Researcher: A glutamate on a helix sits amid the hydrophobic side chains of this site on ferrous iron transport protein A from Allomuricauda. The target sequence is: MATVADLVHGQKGVIKEFSEHTLPIKLLELGCLPGNIVELVQVAPLKDPIYINLSGSHIAIRRSLARCIELDIIEDTSAI

The starting antibody Fv is: VH: QVQLLESGGGLVQPGRSLRLSCAASGFTYRYYIDHWVRQPPGKGLEWVSGSYSVGNRTVYADSVKGRFTISRDSAKNSLHLQMNSLRVEDTALYYCAKRIFNPPPPGGPPKIKTIWGQGTMVTVSS VL: AIRMTQSPSSLSASVGDRVTITCRASQSVGIAVNWYQQKPGKAPNLLIYAASNLMSGVPSRFSGSGSGTDFTLTISSLQPEDFATYYCQQFDDDPYTFGGGTKVEIK

Folding the sequences together gives this model.
């Protein structure tokens, strides 16, 4: 099962439906919703946190939180 | 168009109980957070409790833990706040609010909407 | 619970003035702060979410900034309809606490 933590630089994925207990509420309020597209922008020098682009907003999250966000990874670099 | 209507407020003595209701009309969203927020007369806003549409998670302000219970009746499309062991400091106008998170079109920005009721007054007095 | 300290508690300003309201969190909340406007006798209205994102329909004279512990709401040119009380709220961790409010009065 792929998650946000599995993205590589510039790779995108589509957020999947959440299980009942997987997501901190603040991520919901920041727009981490099923069907939304997330892109890995960069990784901090110590490999944590990671920086994602979520609908134009750049957000820093820890890898432990990124593992809670299941994705369908977009394999091509085409814009959607 | 979504509208919220609170009810169940009134005058009660300390130690008694009251049950607030919040009826939603026109509501069809999957991802949202229900909140109860109160405002004592002439004072600021105080967050009381929240219930999340996904899962069974409920959260409470420290001042009401153990005395208040938030619940949702999805069949009636209503939100409730059971208030037990009421104290004078619970006197306030009680708002229900929904923070709604619309899934965007693919690649589009997230859409957030907040809808408030008009409030129901709770007075706790001897 | 995360304490939100808002200042000033009130201010008086003239139409056209630049108004700045600050909010300080007792611990880092990242960008997880919302700003609300409440006019007398009305329910609050969300102005800005996640520190800096202006809600649809809110005039561009409103802006928000900050991250971590220090947050600012700015009204670049105060208008008569901006007479209201303004609240910050953190949503980093429950309970989702409000600041104490800033009442903006027109001189």

Modeller: That glutamate is E29. Numbering runs sequentially along each chain; binder residues carry VH or VL, and the rest are the target's. Every structure here is a computer model, and every binding effect is a prediction from it, not a measurement.

Researcher: VL F91, in CDR-L3, packs against K26, E29 and L30. After F91I, does the mutant bind more or less tightly?

Modeller: Less tightly, the predictions suggest. No reliable pose emerges. A shorter, branched side chain probably cannot cover the helix as the ring does.

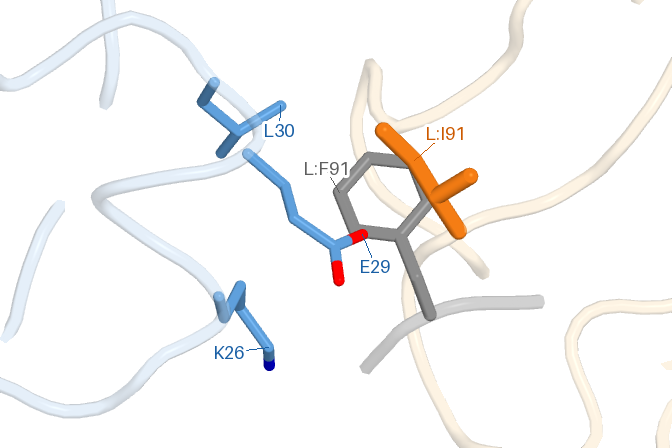
VL F91I by K26, E29 and L30, with the old side chain gray, the new orange and target residues blue. Here and below, any dashes link polar atoms that lie close in one sampled model; only those that persist from model to model count as bonds in the text.

Researcher: VH G108, in CDR-H3, grazes S55. Which way does binding move with G108S?

Modeller: Predicted binding stays flat. A backbone hydrogen bond to S55 forms while VH Y31 loses L33, perhaps an even trade.

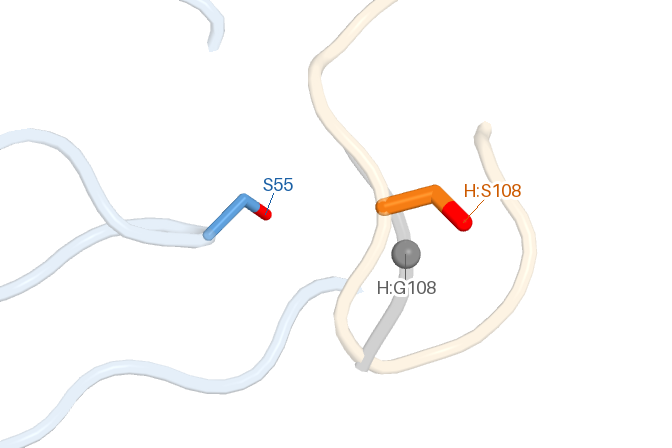
VH G108S by S55.

Researcher: Take VH G55S, VH I112D and VL F91E together. VH G55 brushes E20, VH I112 has no lasting contact, and VL F91 covers the helix. Improvement or liability?

Modeller: A predicted liability, with no dependable pose. Losing the ring and adding acid near E29 could explain it, but the edits cannot be separated.

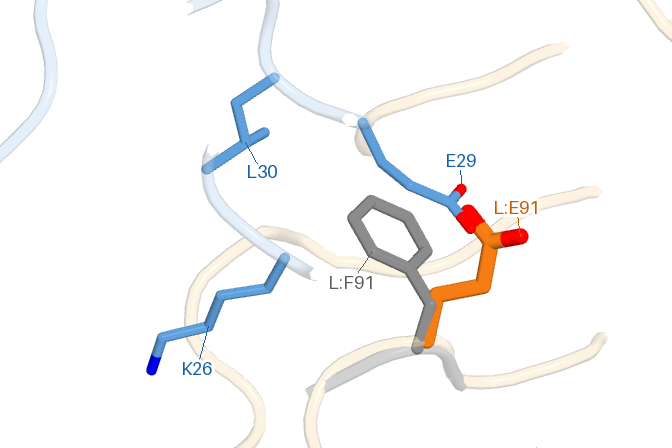
VL F91E, overlaid on the earlier pose, by K26, E29 and L30.

Researcher: VL N53, in CDR-L2, just reaches S57. Does N53D undermine the current lead?

Modeller: Yes, in the model, and the pose becomes uncertain. So faint a contact hardly explains that.

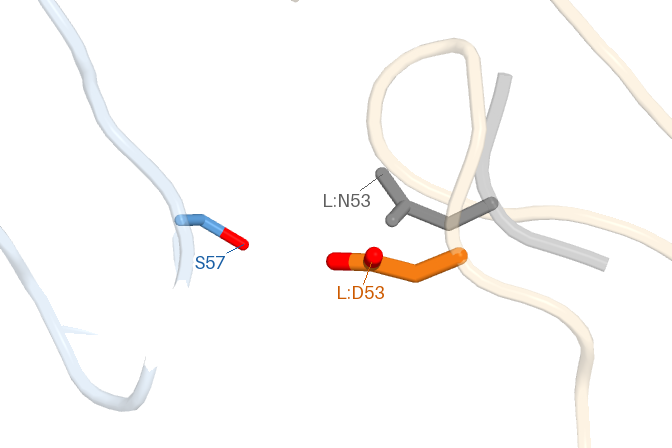
VL N53D by S57.

Researcher: VH R99 forms a salt bridge with E29, VL A50 skims L30, and VL F91 lies on the helix. Is binding tighter or weaker with VH R99Y, VL A50P and VL F91I?

Modeller: Weaker, by prediction, and without a convincing pose. VL F91I is unfavorable alone, so this says little about the other edits.

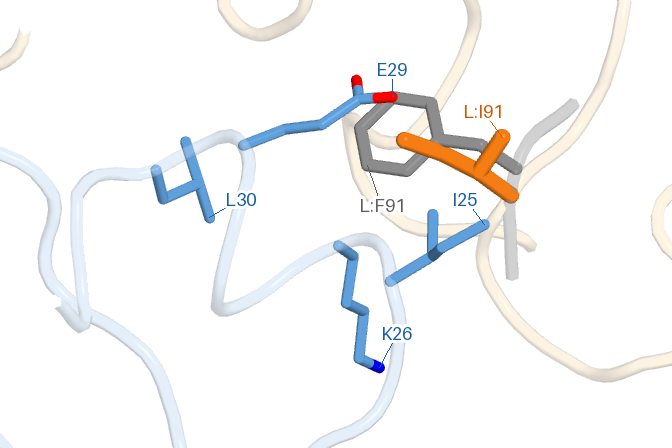
VL F91I by I25, K26, E29 and L30.

Researcher: Where does binding go with just VH R99N, at that CDR-H3 salt bridge to E29?

Modeller: Downward, as computed, with no settled pose. Asparagine is short and neutral, so E29 presumably loses its charge partner.

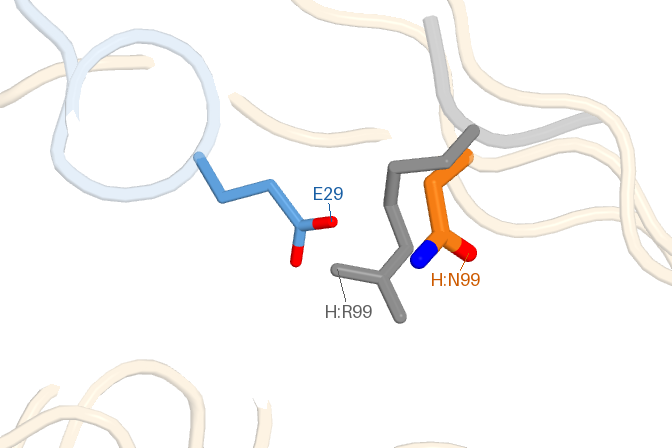
VH R99N by E29.

Researcher: VL G30, in CDR-L1, holds no steady contact. Does G30V help or hurt?

Modeller: It improves predicted binding greatly and becomes the current lead. Valine packs against P49, A60 and R62. VL I31 now meets A60, the VL S28 backbone bonds to R62, and VH V54 reaches L23. A compact hydrophobic group seems to fill space that glycine leaves empty, seating the loop.

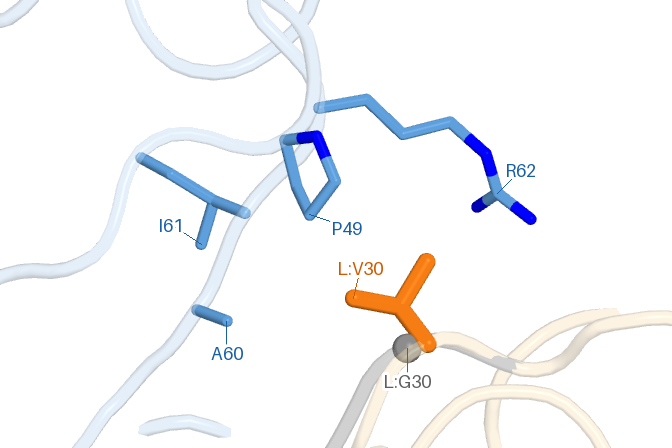
VL G30V, with the old binder overlaid on the new pose, by P49, A60, I61 and R62.

Researcher: VL N53 now rests on S57 and H58 and hydrogen-bonds to the H58 backbone. Does N53L erode the current lead or build on it?

Modeller: It erodes predicted binding. Leucine keeps only S57, and VH P104 slips off N36. This strand probably wants the amide, whose hydrogen-bond donor both leucine and aspartate lack.

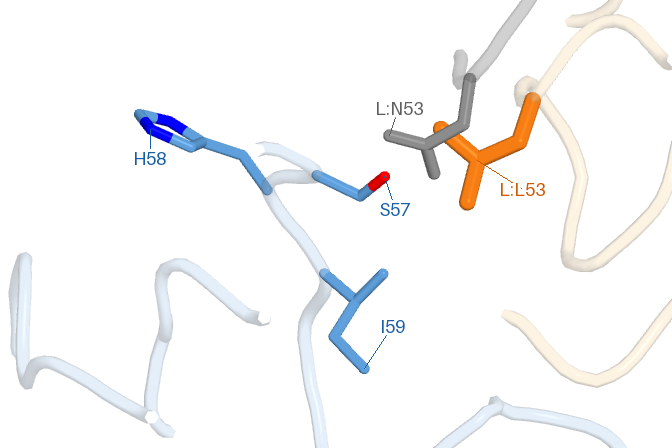
VL N53L by S57, H58 and I59.

Researcher: VH G107, in CDR-H3, brushes I37. Tighter or looser after G107E?

Modeller: Apparently neither; modelled binding looks unchanged. The glutamate finds no lasting partner and may face solvent. VL Y49 gains a bond to the L30 backbone, to no evident benefit.

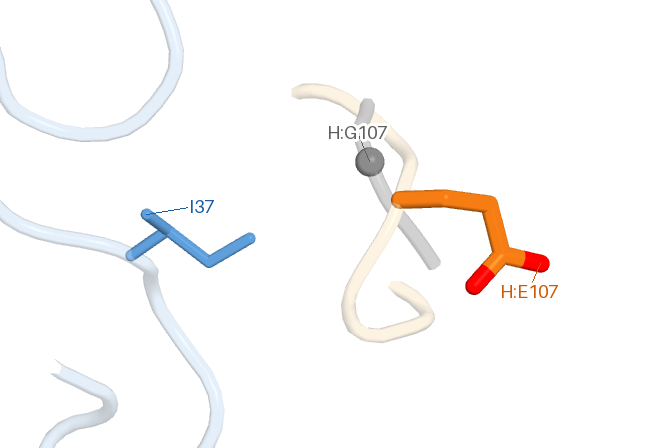
VH G107E by I37.

Researcher: VL D92, in CDR-L3, forms salt bridges with K26 and R62. Which direction does D92I take binding?

Modeller: Sharply downward in the predictions, leaving no credible pose. Isoleucine cannot pair with either positive charge, which likely removes an anchor.

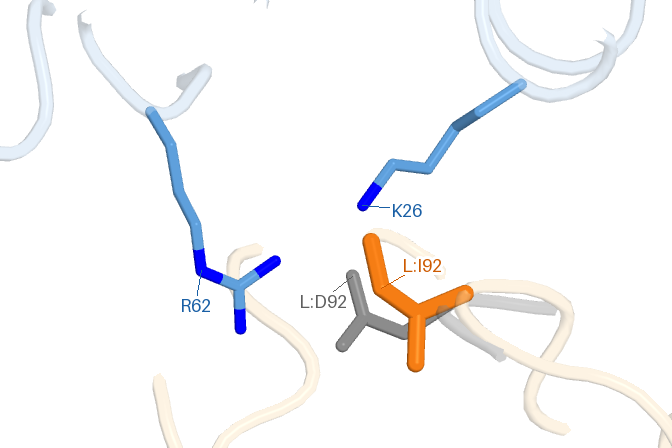
VL D92I, overlaid on the earlier pose, by K26 and R62.

Researcher: VH P110 packs against S55, VL V33 has no stable contact, and VL Y96 leans on E29. Are VH P110G, VL V33L and VL Y96S an asset or a liability?

Modeller: A liability, as modelled. The glycine backbone bonds to N36, but neither leucine nor serine holds the target. Despite new packing on G35 and L30, VH I33 loses L28 and VL N53 loses its H58 bond. Removing two rings may loosen the fit, though no edit is isolated.

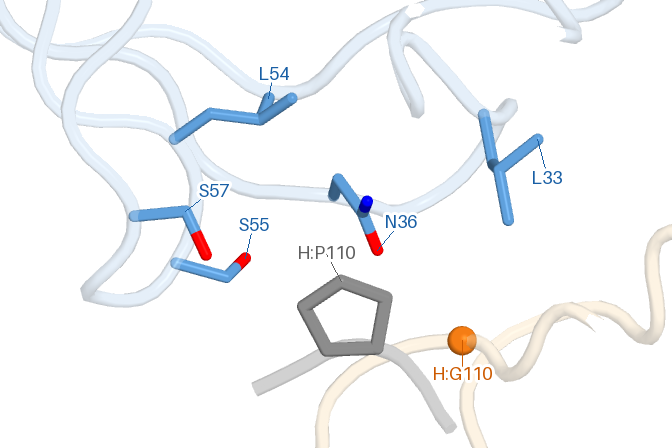
VH P110G by L33, N36, L54, S55 and S57.

Researcher: VL I31, in CDR-L1, lies against I59 and A60. Does I31V undercut the current lead?

Modeller: No, it is predicted to keep pace. Valine retains only A60, suggesting that the I59 contact adds little.

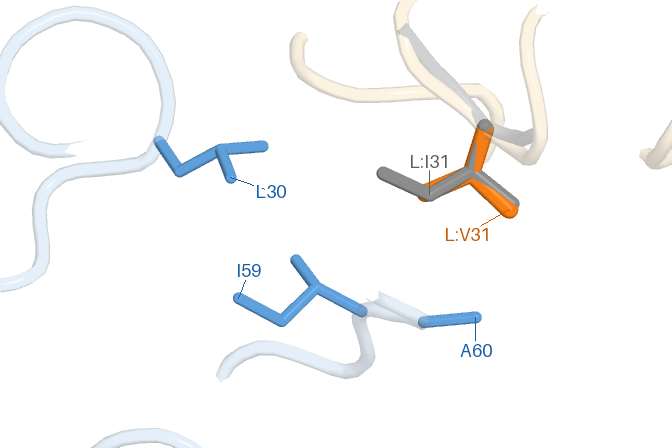
VL I31V by L30, I59 and A60.

Researcher: Consider VL V30F, D92R and Y96R. The valine sits on P49, A60 and R62, the aspartate pairs with K26 and R62, and the tyrosine touches E29. Stronger or weaker?

Modeller: Far weaker, the model says, with no trustworthy pose. Arginine facing K26 and R62 should repel them, and phenylalanine may crowd its niche, but their shares are unknown.

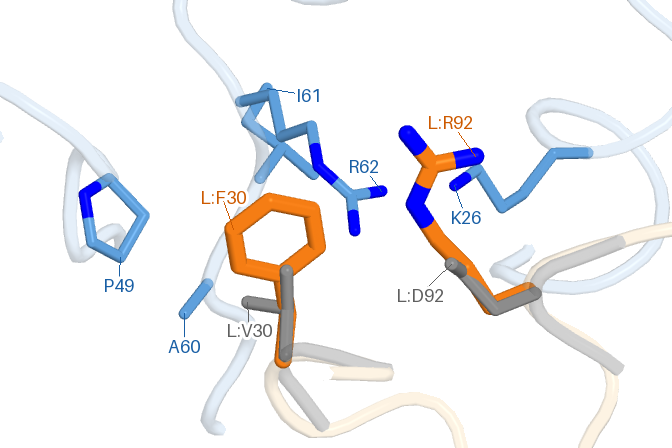
VL V30F and D92R, overlaid on the earlier pose, by K26, P49, A60, I61 and R62.

Researcher: VH V59, in CDR-H2, grazes I25. How does binding shift with V59T?

Modeller: Predicted binding falls. Threonine makes no steady contact. A hydroxyl may suit this hydrophobic edge poorly, though such a marginal contact is thin evidence.

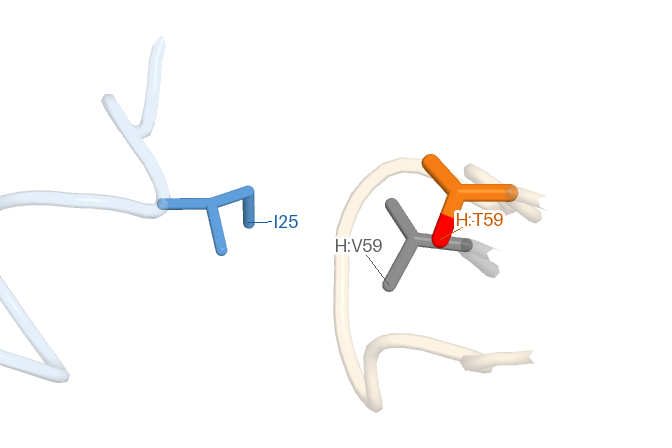
VH V59T by I25.

Researcher: Is VL I31T, replacing the isoleucine on I59 and A60, a gain or a cost?

Modeller: A predicted gain, and it becomes the current lead. Threonine still packs on A60 and also hydrogen-bonds to its backbone. VL Y49 bonds to the L30 backbone and VL S67 to Y51, while VH Y31 loses P34. Since similarly sized valine is neutral, the hydroxyl probably makes the difference.

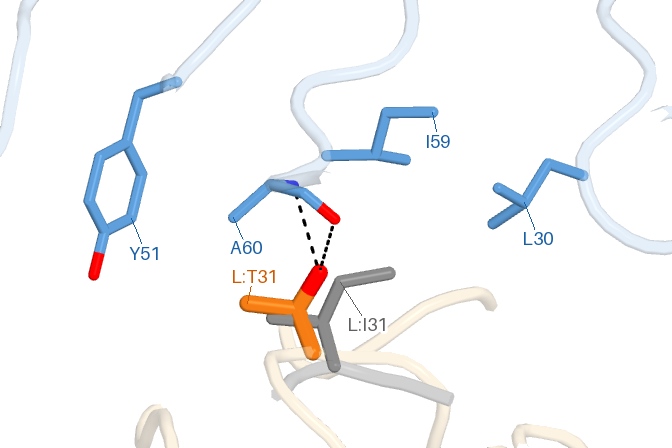
VL I31T by L30, Y51, I59 and A60.

Researcher: VL D92 still bridges K26 and R62. Does D92W weaken or reinforce the current lead?

Modeller: It weakens predicted binding severely, and no pose is secure. Like isoleucine and arginine, tryptophan lacks the negative charge this spot appears to need.

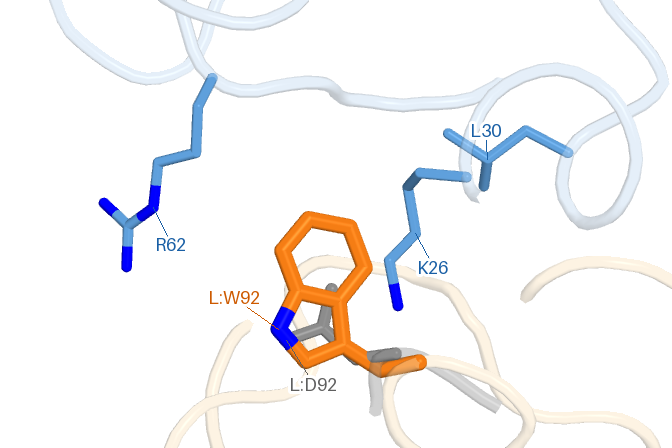
VL D92W by K26, L30 and R62.

Researcher: In CDR-H3, VH N102 and I112 have no regular contacts, and P104 skims N36. With N102Y, P104A and I112R, is the hold firmer or looser?

Modeller: Firmer, by prediction, so all three enter the current lead. Arginine forms a salt bridge with E29 and bonds to its backbone. Alanine, which has the backbone NH that proline lacks, makes a backbone bond to N36, while tyrosine only brushes L33. VH Y31, R99 and P110 gain packing on P34, E29 and L54 respectively, and VH Y52 releases L28 and E29. The new polar bonds plausibly help, but no single edit can take the credit.

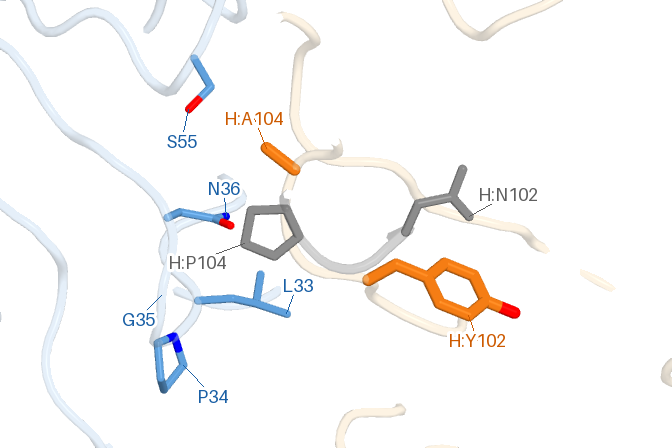
VH P104A and N102Y by L33, P34, G35, N36 and S55.

Researcher: VH R99 packs and pairs with E29, while VH N56 and VL D94 lack steady contacts. Where do VH N56G, VH R99D and VL D94R send binding?

Modeller: Downward, as modelled. Aspartate puts a negative charge beside E29, glycine stays unengaged, arginine just reaches I25, and VH P110 loses L54. Repulsion is a likely cause, consistent with the other VH R99 replacements, though it is not isolated here.

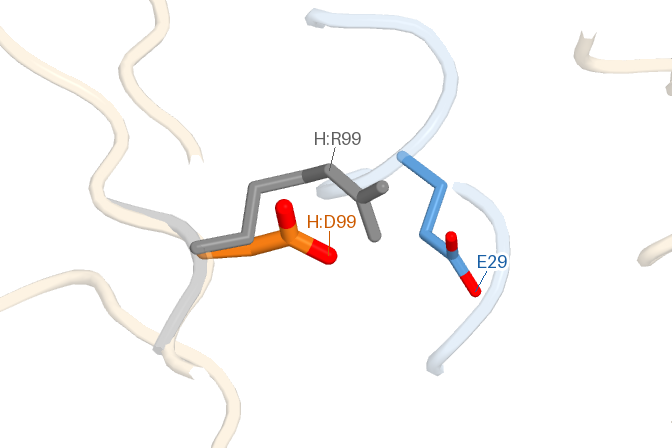
VH R99D by E29.

Researcher: Which design comes out best overall?

Modeller: The one carrying VL G30V and I31T with VH N102Y, P104A and I112R. Its modelled interface is confident, and its predicted binding far exceeds the start's: VH: QVQLLESGGGLVQPGRSLRLSCAASGFTYRYYIDHWVRQPPGKGLEWVSGSYSVGNRTVYADSVKGRFTISRDSAKNSLHLQMNSLRVEDTALYYCAKRIFYPAPPGGPPKRKTIWGQGTMVTVSS VL: AIRMTQSPSSLSASVGDRVTITCRASQSVVTAVNWYQQKPGKAPNLLIYAASNLMSGVPSRFSGSGSGTDFTLTISSLQPEDFATYYCQQFDDDPYTFGGGTKVEIK

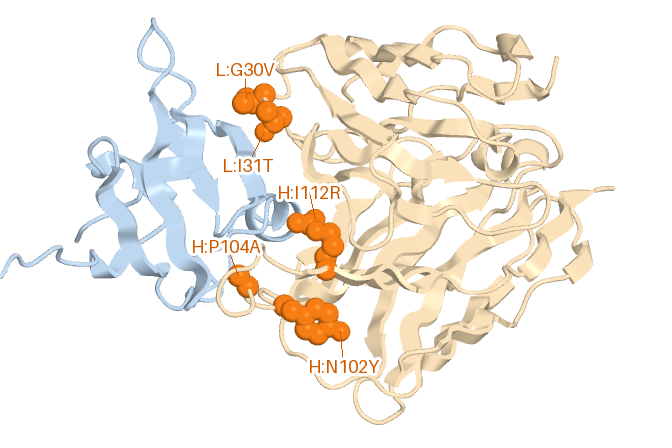
The final complex, with target pale blue, binder pale orange and side chains changed from the start as orange spheres.

Researcher: What does this target want from a binder?

Modeller: The predictions favor complementary charges around the helix: arginines at VH 99 and 112 for E29, and aspartate at VL 92 for K26 and R62. They favor an aromatic ring at VL 91, with VH Y31, I33 and F101 and VL Y96 supplying further packing. Along the strand from S57 to I61 and its neighbors, they favor compact side chains: valine at VL 30, threonine at VL 31 and asparagine at VL 53, the latter two bonding to the target's backbone. They argue against acid near E29, uncharged or positive residues at VL 92, and losing the VL 91 ring, the VL 53 amide or the VH 59 valine.